Engineer: The target is a Knr4/Smi1-like domain-containing protein from Planotetraspora, and the chain shown may be one domain of it: MDVDSVIKQLHDVVRVLLTDFEIRYGYPPDTNALVPADGDEELRALSQQLGAPLPADISAFFGAVEEASLPDLWNGYFIGPPSWIAELHRSREPRFIRHGTTTHEVMIIASCGGGVLYAVPLPDGRPILALPNSAIQNGVYDADVAGFGPVAANLDEFMRTLITAALAEDSIDPFDPYQHHLGDPKVATPLVSDGDRPRN
The starting binder, a 75-residue minibinder, is: DEDDDEDDDEKIERLIRIGKRIIFSLKDFRSSLSSFLENPDSDGRSYQAWQIAENISKIGRLLKYFIKHLVEFLQ

This is the structural model for those sequences.
């Protein structure tokens, strides 16, 4: 992952997002910012909490950027900070996913304003998984829900996909598992049901 | 009522953009609320409730601006 290139492109996202925002939308933007990392204390604490080294791309990204807070990018995108990642992991919200008969440990790294969490499986840190709202029982997220699944092969692809969509002429959230974009649905699919099988 | 340079098409497009953001937030609110109500025994309900409240607050703020611009357009 070329972290410097990703950071430069994220700065472009913030700049483009904020250019003439109030003229374009008719209301003032909230604070949209990249917060640079200030040392590595939070990353070391997170790794110590996990009892293992962080995935290399996670460590590289958050070693340079503490937080990307973009409340006005669509309904909001929030990446990090490591203290928040550690808090969710410590509070088990969630700590594992269950998909079929398989349970796997995950680490939440981002969220959106719609309540979708983005996680990486441990220890590999790939793929990036979208976790739409679902039940969490004893720290285990029930992945048998519509919209759950991999959205990027790794953090680099996740960031590049997000950046490309944010800079596009018709800027649409590329990871929206609920299809909240105002297209006229051509298929009668429930927005919040299981998504795998239609009900009679 | 002011003689400004912005034409009616630009004003309508702005109303549409705010309206689209309101609708996005309403759909997020519906999805989050449905999950919250369907999973009464789920862990993390305080965080989910906070997220739902933030969505409602955002919707309220956007509605305030939408109404302001709509009233100005109709004058």
């Amino acid at each position: 992952m070329d972290v410097d290139s990703v950071i430069k492109q994220l700065h472009d996202v913030v700049r483009v997002l904020l250019t003439d925002f109030e003229i374009r939308y008719g209301y003032p933007p909230d604070t949209n910012a990249l917060v640079p990392a200030d040392g590595d204390e939070e990353l070391r604490a997170l790794s110590q909490q996990l009892g293992a080294p962080l995935p290399a791309d996670i460590s590289a990204f958050f070693g340079a950027v503490e937080e990307a807070s973009l409340p006005d990018l669509w309904n909001g995108y929030f990446i990090g900070p490591p203290s928040w990642i550690a808090e969710l992991h410590r509070s088990r919200e969630p700590r594992f996913i269950r998909h079929g008969t398989t349970t796997h440990e995950v680490m939440i790294i981002a969220s959106c304003g719609g309540g979708v969490l983005y996680a990486v499986p441990l220890p590999d840190g790939r793929p990036i998984l979208a976790l739409p709202n679902s039940a969490i029982q004893n720290g285990v997220y029930d992945a048998d829900v519509a919209g759950f699944g991999p959205v990027a092969a790794n953090l680099d692809e996740f960031m590049r996909t997000l950046i490309t969509a944010a800079l596009a002429e018709d800027s649409i959230d590329p990871f929206d598992p609920y299809q909240h974009h105002l297209g006229d649905p051509k298929v009668a699919t429930p927005l919040v049901s299981d998504g795998d099988r239609p009900r009679n | 009522d002011e003689d400004d340079d912005e034409d009616d098409d630009e004003k309508i497009e702005r109303l549409i953009r705010i309206g689209k953001r309101i609708i996005f937030s309403l759909k997020d609110f519906r999805s989050s609320l449905s999950s919250f109500l369907e999973n009464p025994d789920s862990d993390g309900r305080s965080y989910q409730a906070w997220q739902i409240a933030e969505n409602i607050s955002k919707i309220g703020r956007l509605l305030k601006y939408f109404i302001k611009h709509l009233v100005e357009f109709l004058q």
What does the site look like?

Analyst: The binder has two helices joined by a loop. On the target, they face a mostly loop-built surface: the aromatics Tyr25 and Tyr27, the stretch around Trp74 and Asn75, the Gly113–Gly114 turn, the 133–139 loop, and the acids Asp72, Asp173 and Asp176. Everything we say about structure or binding is a model's output; no experiment has checked any of it.

Engineer: The first round combines I23M and L62H, in helices 1 and 2, with D43K in the connecting loop. Does this set make the binder–target association less stable?

Analyst: Yes, the association is predicted to become less stable, so the starting design remains the running best. Binder Asp43 pairs backbone to backbone with target Ile136, and its side chain hydrogen-bonds to the backbone of Asn138 and Gly139. Lys43 loses all of that and rests against target Glu93. His62 keeps its packing on target Tyr27 and adds a hydrogen bond, while residue 23 has no steady contact either way. The lost loop bonds may explain the drop, though the three mutations aren't separated.

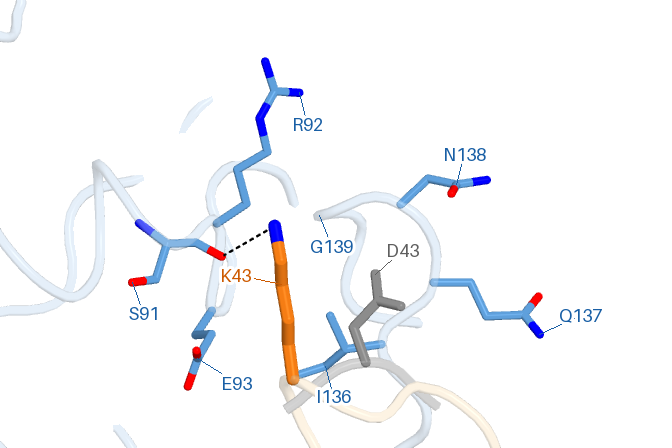
Close-up of D43K on the binder, old side chain gray and new one orange, with target residues including Glu93, Ile136, Asn138 and Gly139 in blue. In every panel, a dashed line is a polar contact in that particular model; the description keeps to bonds found in a majority of the models.

Engineer: Next come I18R and D28S, both in helix 1. Should I prioritize this pair when choosing which binders to make?

Analyst: No, deprioritize it; binding is predicted to fall by a large margin, and the starting design stays the running best. Ile18 packs on target Tyr25 and Tyr27; Arg18 keeps only Tyr25, though it gains hydrogen bonds to the backbone of Ile23 and Arg24. Asp28 hydrogen-bonds to target Asn75 and His180, and Ser28 keeps just the packing on Gly114. One likely factor is the loss of a negative charge beside a histidine, but the pair is tested together.

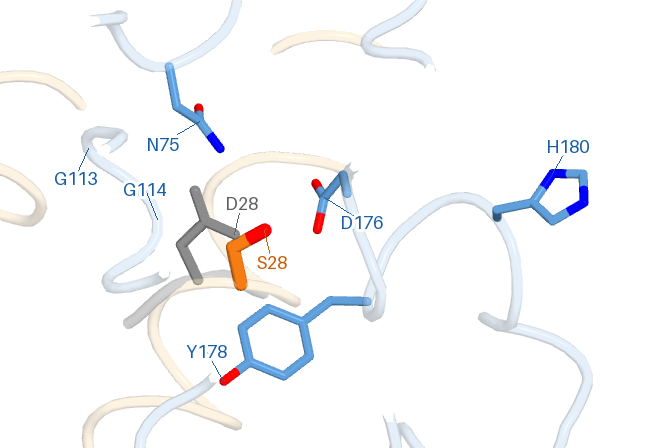
Close-up of D28S on the binder, with target residues including Asn75, Gly114 and His180.

Engineer: Now two tryptophans in helix 1: K20W and R21W. Could they weaken the interaction with the target?

Analyst: Yes, they likely weaken it, and the predicted loss is large. The starting design carries on. Residue 20 has no steady target contact before or after. Arg21 is busier: it packs on target Tyr25 and hydrogen-bonds to the Tyr27 side chain and the Asp72 backbone. Trp21 packs on Tyr25 and Trp74 but makes neither hydrogen bond. Trading a charged, polar group for a bulky aromatic probably costs more here than the added packing returns.

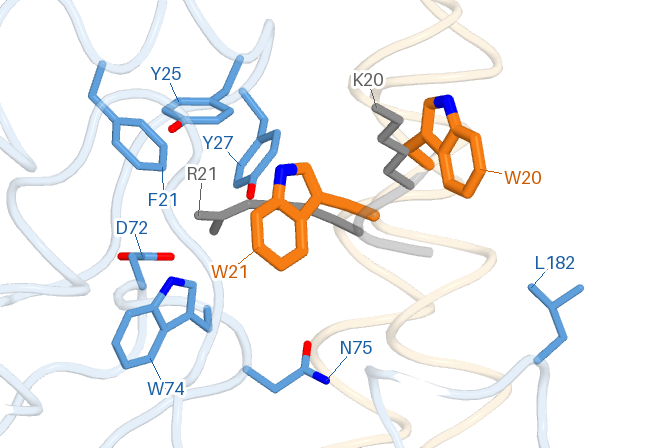
Close-up of K20W and R21W on the binder, with target residues including Tyr25, Tyr27, Asp72 and Trp74.

Engineer: Back to the loop, with D41Q and D43L. Is the association less stable with these?

Analyst: Yes, it's predicted to be less stable, so the running best is unchanged. Asp41's backbone hydrogen-bonds to target Gln137, and Gln41 has no steady contact. Leu43 gives up Asp43's bonds to the 136–139 stretch and packs on target Ser91 instead. A greasy side chain can't replace the hydrogen bonds an aspartate side chain makes, which may be the reason, with D41Q possibly contributing.

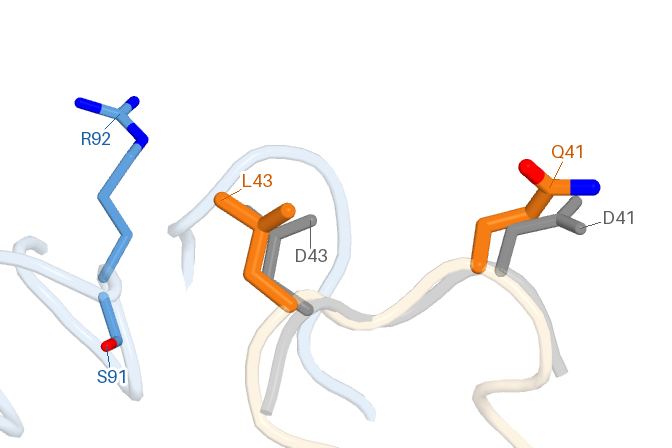
Close-up of D41Q and D43L, with the old binder laid onto the new pose and target residues Ser91 and Arg92 drawn.

Engineer: This round has four mutations: I18S and K27R in helix 1, N39L in the loop and Y65L in helix 2. Should I prioritize them?

Analyst: No, deprioritize them; predicted binding falls sharply, and the starting design is kept. In that design, Ile18 packs on target Tyr25 and Tyr27, Lys27 on His180, Asn39 on Ala135, and Tyr65 on Tyr27 and Pro28. The model doesn't settle on a reliable placement for the mutant, so there are no new contacts to compare and no basis for blaming one change.

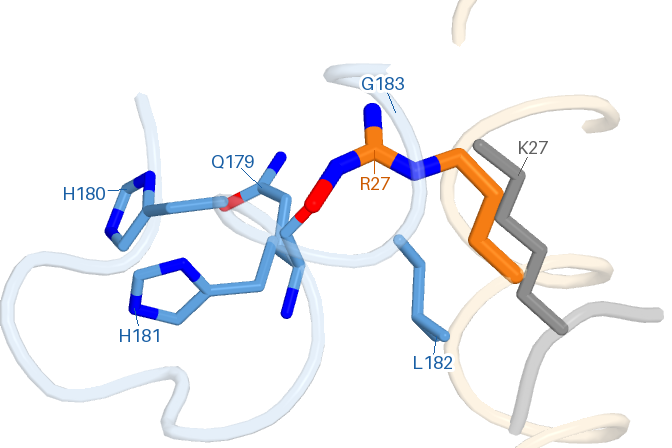
Close-up of K27R on the binder, with target residues including His180, His181 and Leu182.

Engineer: Another set of four: R14M and F24T in helix 1, D41Y in the loop and Y65S in helix 2. Could it weaken the interaction?

Analyst: Unlikely; predicted binding stays similar, which isn't enough to replace the running best. Met14 loses Arg14's hydrogen bond to the Ile23 backbone but still packs on target Tyr25 and Gly26. Thr24 swaps Phe24's packing on His181 for a marginal touch on Gln179. Tyr41 drops the backbone bond to Gln137. Ser65 gives up Pro28, keeps Tyr27 and gains a hydrogen bond to the Gly26 backbone. Gains and losses may roughly cancel.

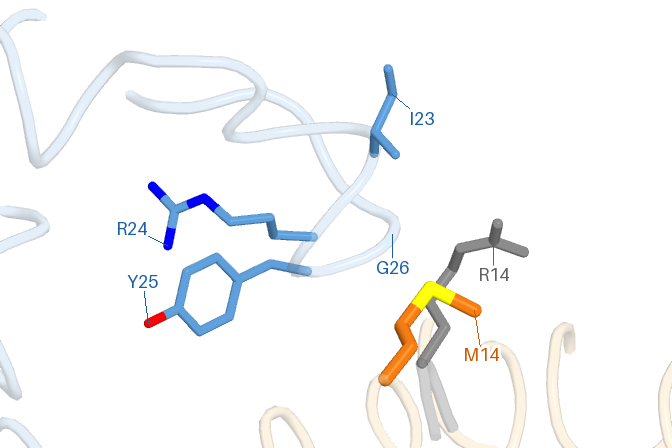
Close-up of R14M on the binder, with target residues Ile23, Arg24, Tyr25 and Gly26.

Engineer: Next are S25V in helix 1 and K58Q in helix 2, which both face target Asn75. Do they make the association less stable?

Analyst: Yes, much less stable by prediction, and the starting design stays in place. Ser25 and Lys58 each hydrogen-bond to Asn75, and Lys58 also reaches the Pro71 backbone. Val25 and Gln58 only graze Asn75. Asn55, which isn't mutated, loses its bond to Asn75 too. Leaving a polar target side chain short of partners is a plausible cause, but the two mutations can't be told apart.

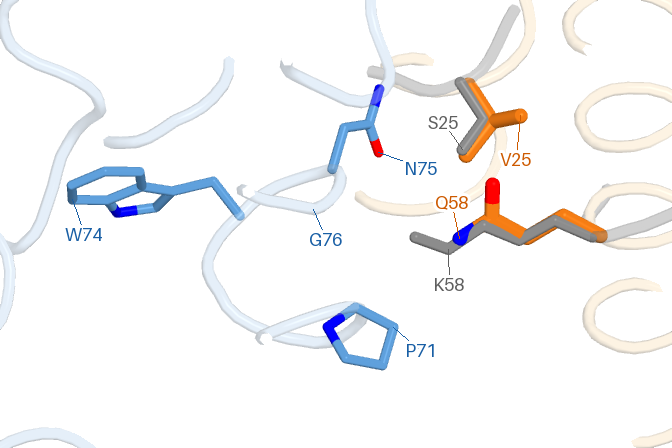
Close-up of S25V and K58Q on the binder, with target residues including Pro71, Trp74 and Asn75.

Engineer: Now two methionines: F24M in helix 1 and R61M in helix 2. Should I prioritize the pair?

Analyst: Yes, prioritize it; binding is predicted to rise, and this becomes the running best. Met24 moves the contact from target His181 to Trp74. Met61 gives up Arg61's hydrogen bond to the Pro28 backbone and packs on Tyr27. Nonpolar side chains generally sit well against aromatic rings, which may be what helps, though either change could carry the gain.

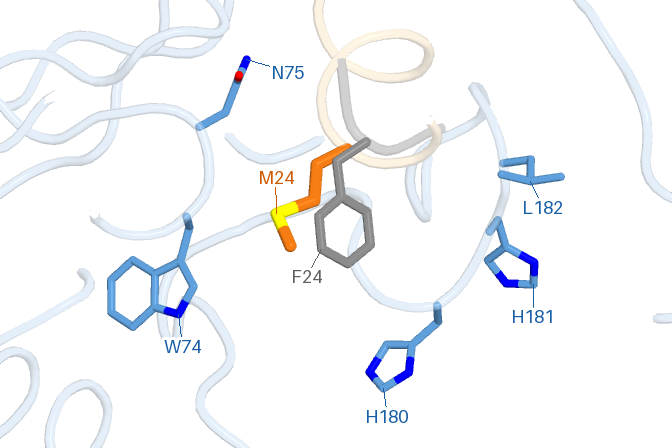
Close-up of F24M on the binder, with target residues including Trp74, Asn75 and His181.

Engineer: From that design, the next round takes M24K and S32L in helix 1 and G44N in the loop. Could these weaken the interaction?

Analyst: Unlikely; they're predicted to strengthen it, and all three join the running best. Lys24 leaves target Trp74, packs on Asn75 and forms a salt bridge with Asp176. Leu32 trades Ser32's hydrogen bond to the Gly114 backbone for packing on Gly114 and Asn133. Asn44 packs on Ile136, where Gly44 only brushed Glu93. Opposite charges at position 24 are a sensible partial explanation, but the credit is shared.

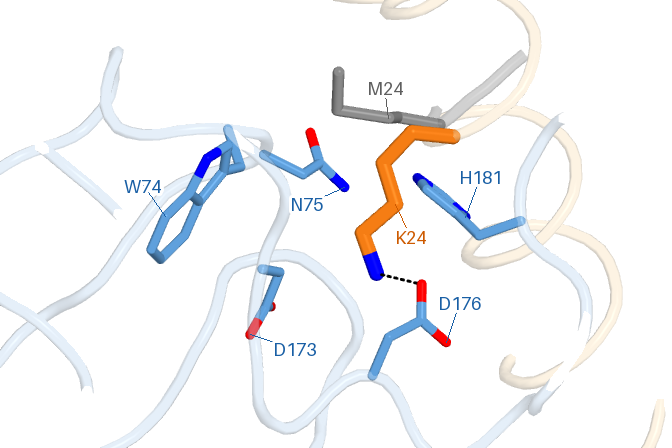
Close-up of M24K on the binder, with target residues including Asn75, Asp173 and Asp176.

Engineer: This one has E2S near the binder's start, plus R14I and I18V in helix 1. Is the association less stable?

Analyst: No, predicted stability is about the same, so the running best stands. Residue 2 has no steady target contact in either version. Arg14 packs on target Arg24, Tyr25 and Gly26, and Ile14 only skims them. Val18 packs on Tyr27, where Ile18 has Tyr25. Position 18 stays nonpolar against an aromatic, which may be part of why little changes.

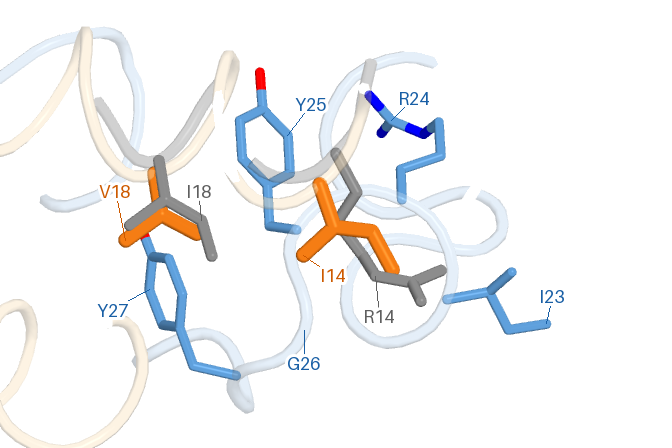
Close-up of R14I and I18V on the binder, with target residues including Arg24, Tyr25, Gly26 and Tyr27.

Engineer: Next, L32N in helix 1 and H69Q in helix 2. Should I prioritize them?

Analyst: No, deprioritize them; a large drop in binding is predicted, and the running best is kept. Asn32 hydrogen-bonds to target Asn133 but loses Leu32's packing on Gly114 and Asn133. Gln69 still packs on Gly26 without His69's hydrogen bond to that backbone. Bonds from the unmutated Asn55 and Lys58 to Asn75 vanish as well. Lost nonpolar packing may contribute, but these contacts hardly account for so large a fall.

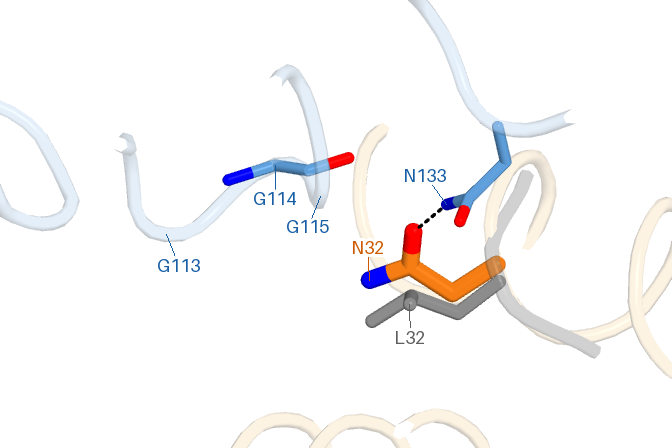
Close-up of L32N on the binder, with target residues including Gly114 and Asn133.

Engineer: R21W returns, now on the newer design and paired with I23F, also in helix 1. Could this weaken the interaction?

Analyst: Yes, it likely does, again by a wide predicted margin, so the running best doesn't change. Arg21 loses its packing on target Tyr25 and its hydrogen bonds to Tyr27 and the Asp72 backbone. Trp21 packs on Trp74 and Asn75 instead. Phe23 has no steady contact, and Ile23 had barely any. As before, an aromatic at 21 can't supply arginine's charge near Asp72, which is a likely part of the cost.

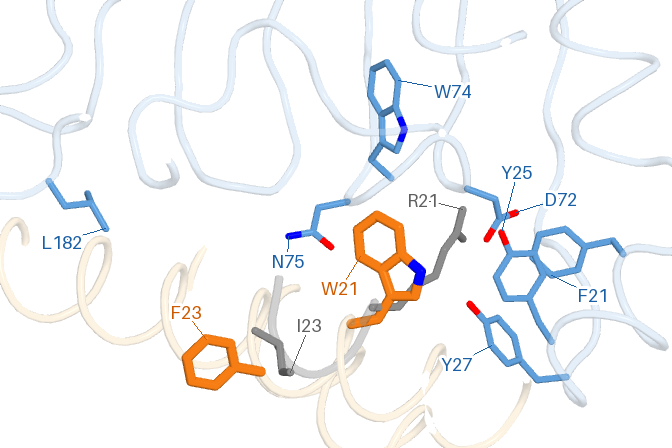
Close-up of R21W and I23F on the binder, with target residues including Tyr25, Tyr27, Asp72 and Trp74.

Engineer: Four mutations now: I18V and S25I in helix 1, S42A in the loop and Y47R at the start of helix 2. Do they make the association less stable?

Analyst: No, the association is predicted to become more stable, and all four are carried forward. Val18 packs on target Tyr25 and Tyr27, where Ile18 has only Tyr25. Ile25 replaces a hydrogen bond to Asn75 with packing on it. Ala42 trades a bond to the Ile136 backbone for packing on Ala135. Arg47 forms a salt bridge with Glu93, which Tyr47 merely grazed. That charge pairing is a reasonable contributor, though nothing isolates it.

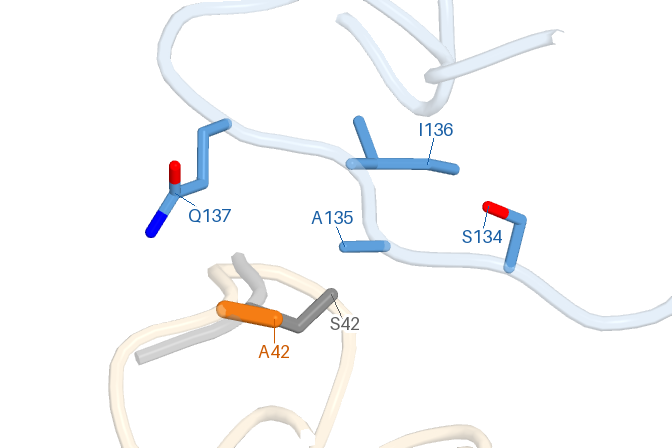
Close-up of S42A on the binder, with target residues including Ala135 and Ile136.

Engineer: On that design, K24Y and D28V change helix 1, and Q51T changes helix 2. Should I prioritize them?

Analyst: No, deprioritize them; binding is predicted to fall, and the running best holds. Lys24 has salt bridges with target Asp173 and Asp176, and Tyr24 keeps one hydrogen bond, to Asp176. Val28 removes a negative charge lying close to Asp176 and packs on Gly114 and Tyr178, but it loses Asp28's bond to Asn75. Residue 51 makes only faint contact either way. Losing the positive charge at 24 is a likely factor.

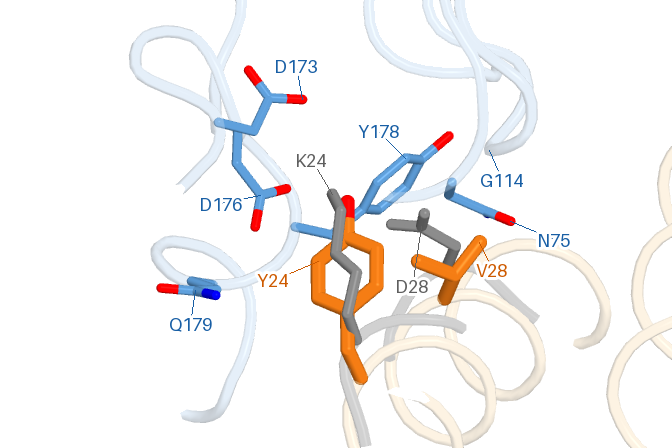
Close-up of K24Y and D28V on the binder, with target residues including Asn75, Asp173, Asp176 and Tyr178.

Engineer: The next set is R30W and L32K in helix 1, A42S in the loop and M61S in helix 2. Could it weaken the interaction?

Analyst: Yes, it likely weakens it greatly, so the running best is retained. Trp30 loses even the faint touch Arg30 has on target Leu182 and Gly183. Lys32 hydrogen-bonds to the Gly113 backbone and packs on Gly114 and Gly115, but leaves Asn133. Ser42 swaps packing on Ala135 for a bond to the Ile136 backbone. Ser61 loses Met61's packing on Tyr27, plausibly because it's too small and polar to fill that role. The shares can't be divided.

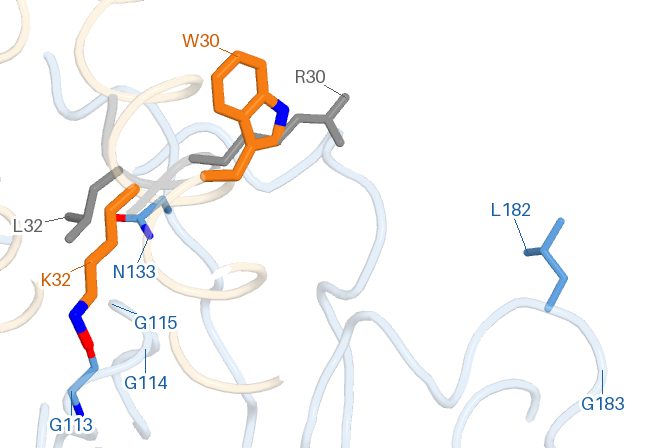
Close-up of R30W and L32K on the binder, with target residues including Gly113, Gly114, Asn133 and Leu182.

Engineer: And V18W with D28T in helix 1, plus H69W in helix 2. Is the association less stable?

Analyst: Yes, far less stable by prediction, and the running best is unchanged. Trp18 keeps target Tyr27 but loses Tyr25. Thr28 holds on to both the hydrogen bond to Asn75 and the packing on Gly114. Trp69 loses His69's hydrogen bond and packing at Gly26. The unmutated Lys24 also loses its salt bridge with Asp173. Tryptophan's bulk at 18 and 69 may be the trouble, but that's only an inference.

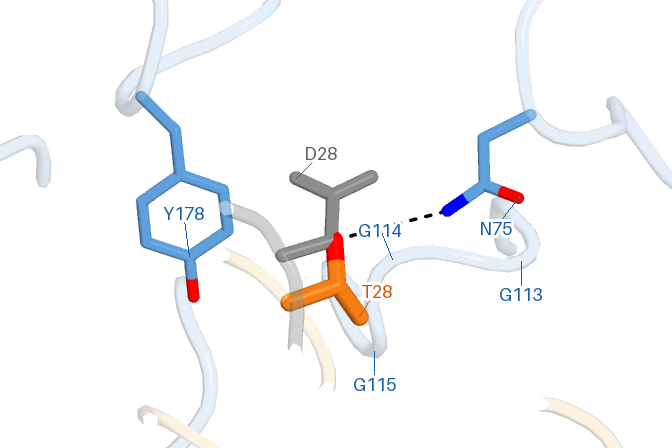
Close-up of D28T on the binder, with target residues including Asn75, Gly114 and Tyr178.

Engineer: So which design is best overall?

Analyst: The one that comes out of the I18V, S25I, S42A and Y47R round. It also carries R61M, S32L, G44N and lysine at 24, and it's predicted to bind far better than the start: DEDDDEDDDEKIERLIRVGKRIIKILKDFRSLLSSFLENPDADNRSRQAWQIAENISKIGMLLKYFIKHLVEFLQ

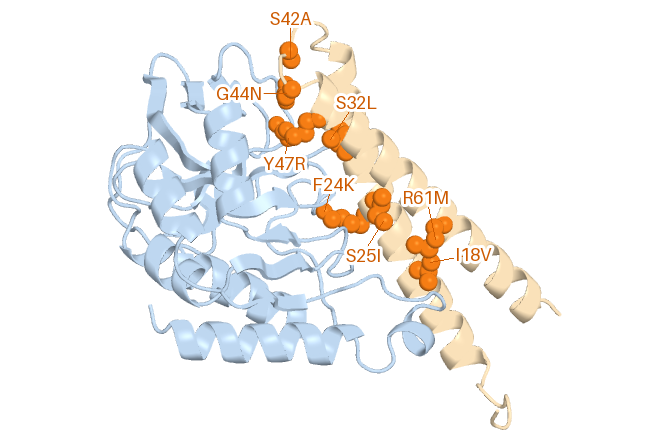
The whole final complex, target in pale blue and binder in pale orange, with side chains that differ from the start shown as orange spheres.

Engineer: What does this target want from a binder?

Analyst: The predictions favor a nonpolar residue at 18, valine or isoleucine, against target Tyr25 and Tyr27; arginine, serine and tryptophan there all appear in sets that fall far. They favor arginine at 21, with tryptophan doing badly twice, and lysine at 24, facing Asp173 and Asp176. Leucine at 32 and methionine at 61 look useful for packing.

Polar contacts matter too. Keep Asp43 for the 136–139 loop, since lysine and leucine both come with losses, and keep Lys58 near Asn75 and His69 at Gly26. Asp28 is also worth keeping, despite its closeness to Asp176, because all three replacements sit in weaker sets. Arg47 opposite Glu93 is a promising charge pair. Position 14 looks more forgiving.

Position 25 is less clear: valine appears in a losing set and isoleucine in a winning one. Every round changes several residues at once, so these are preferences to test singly, not settled rules.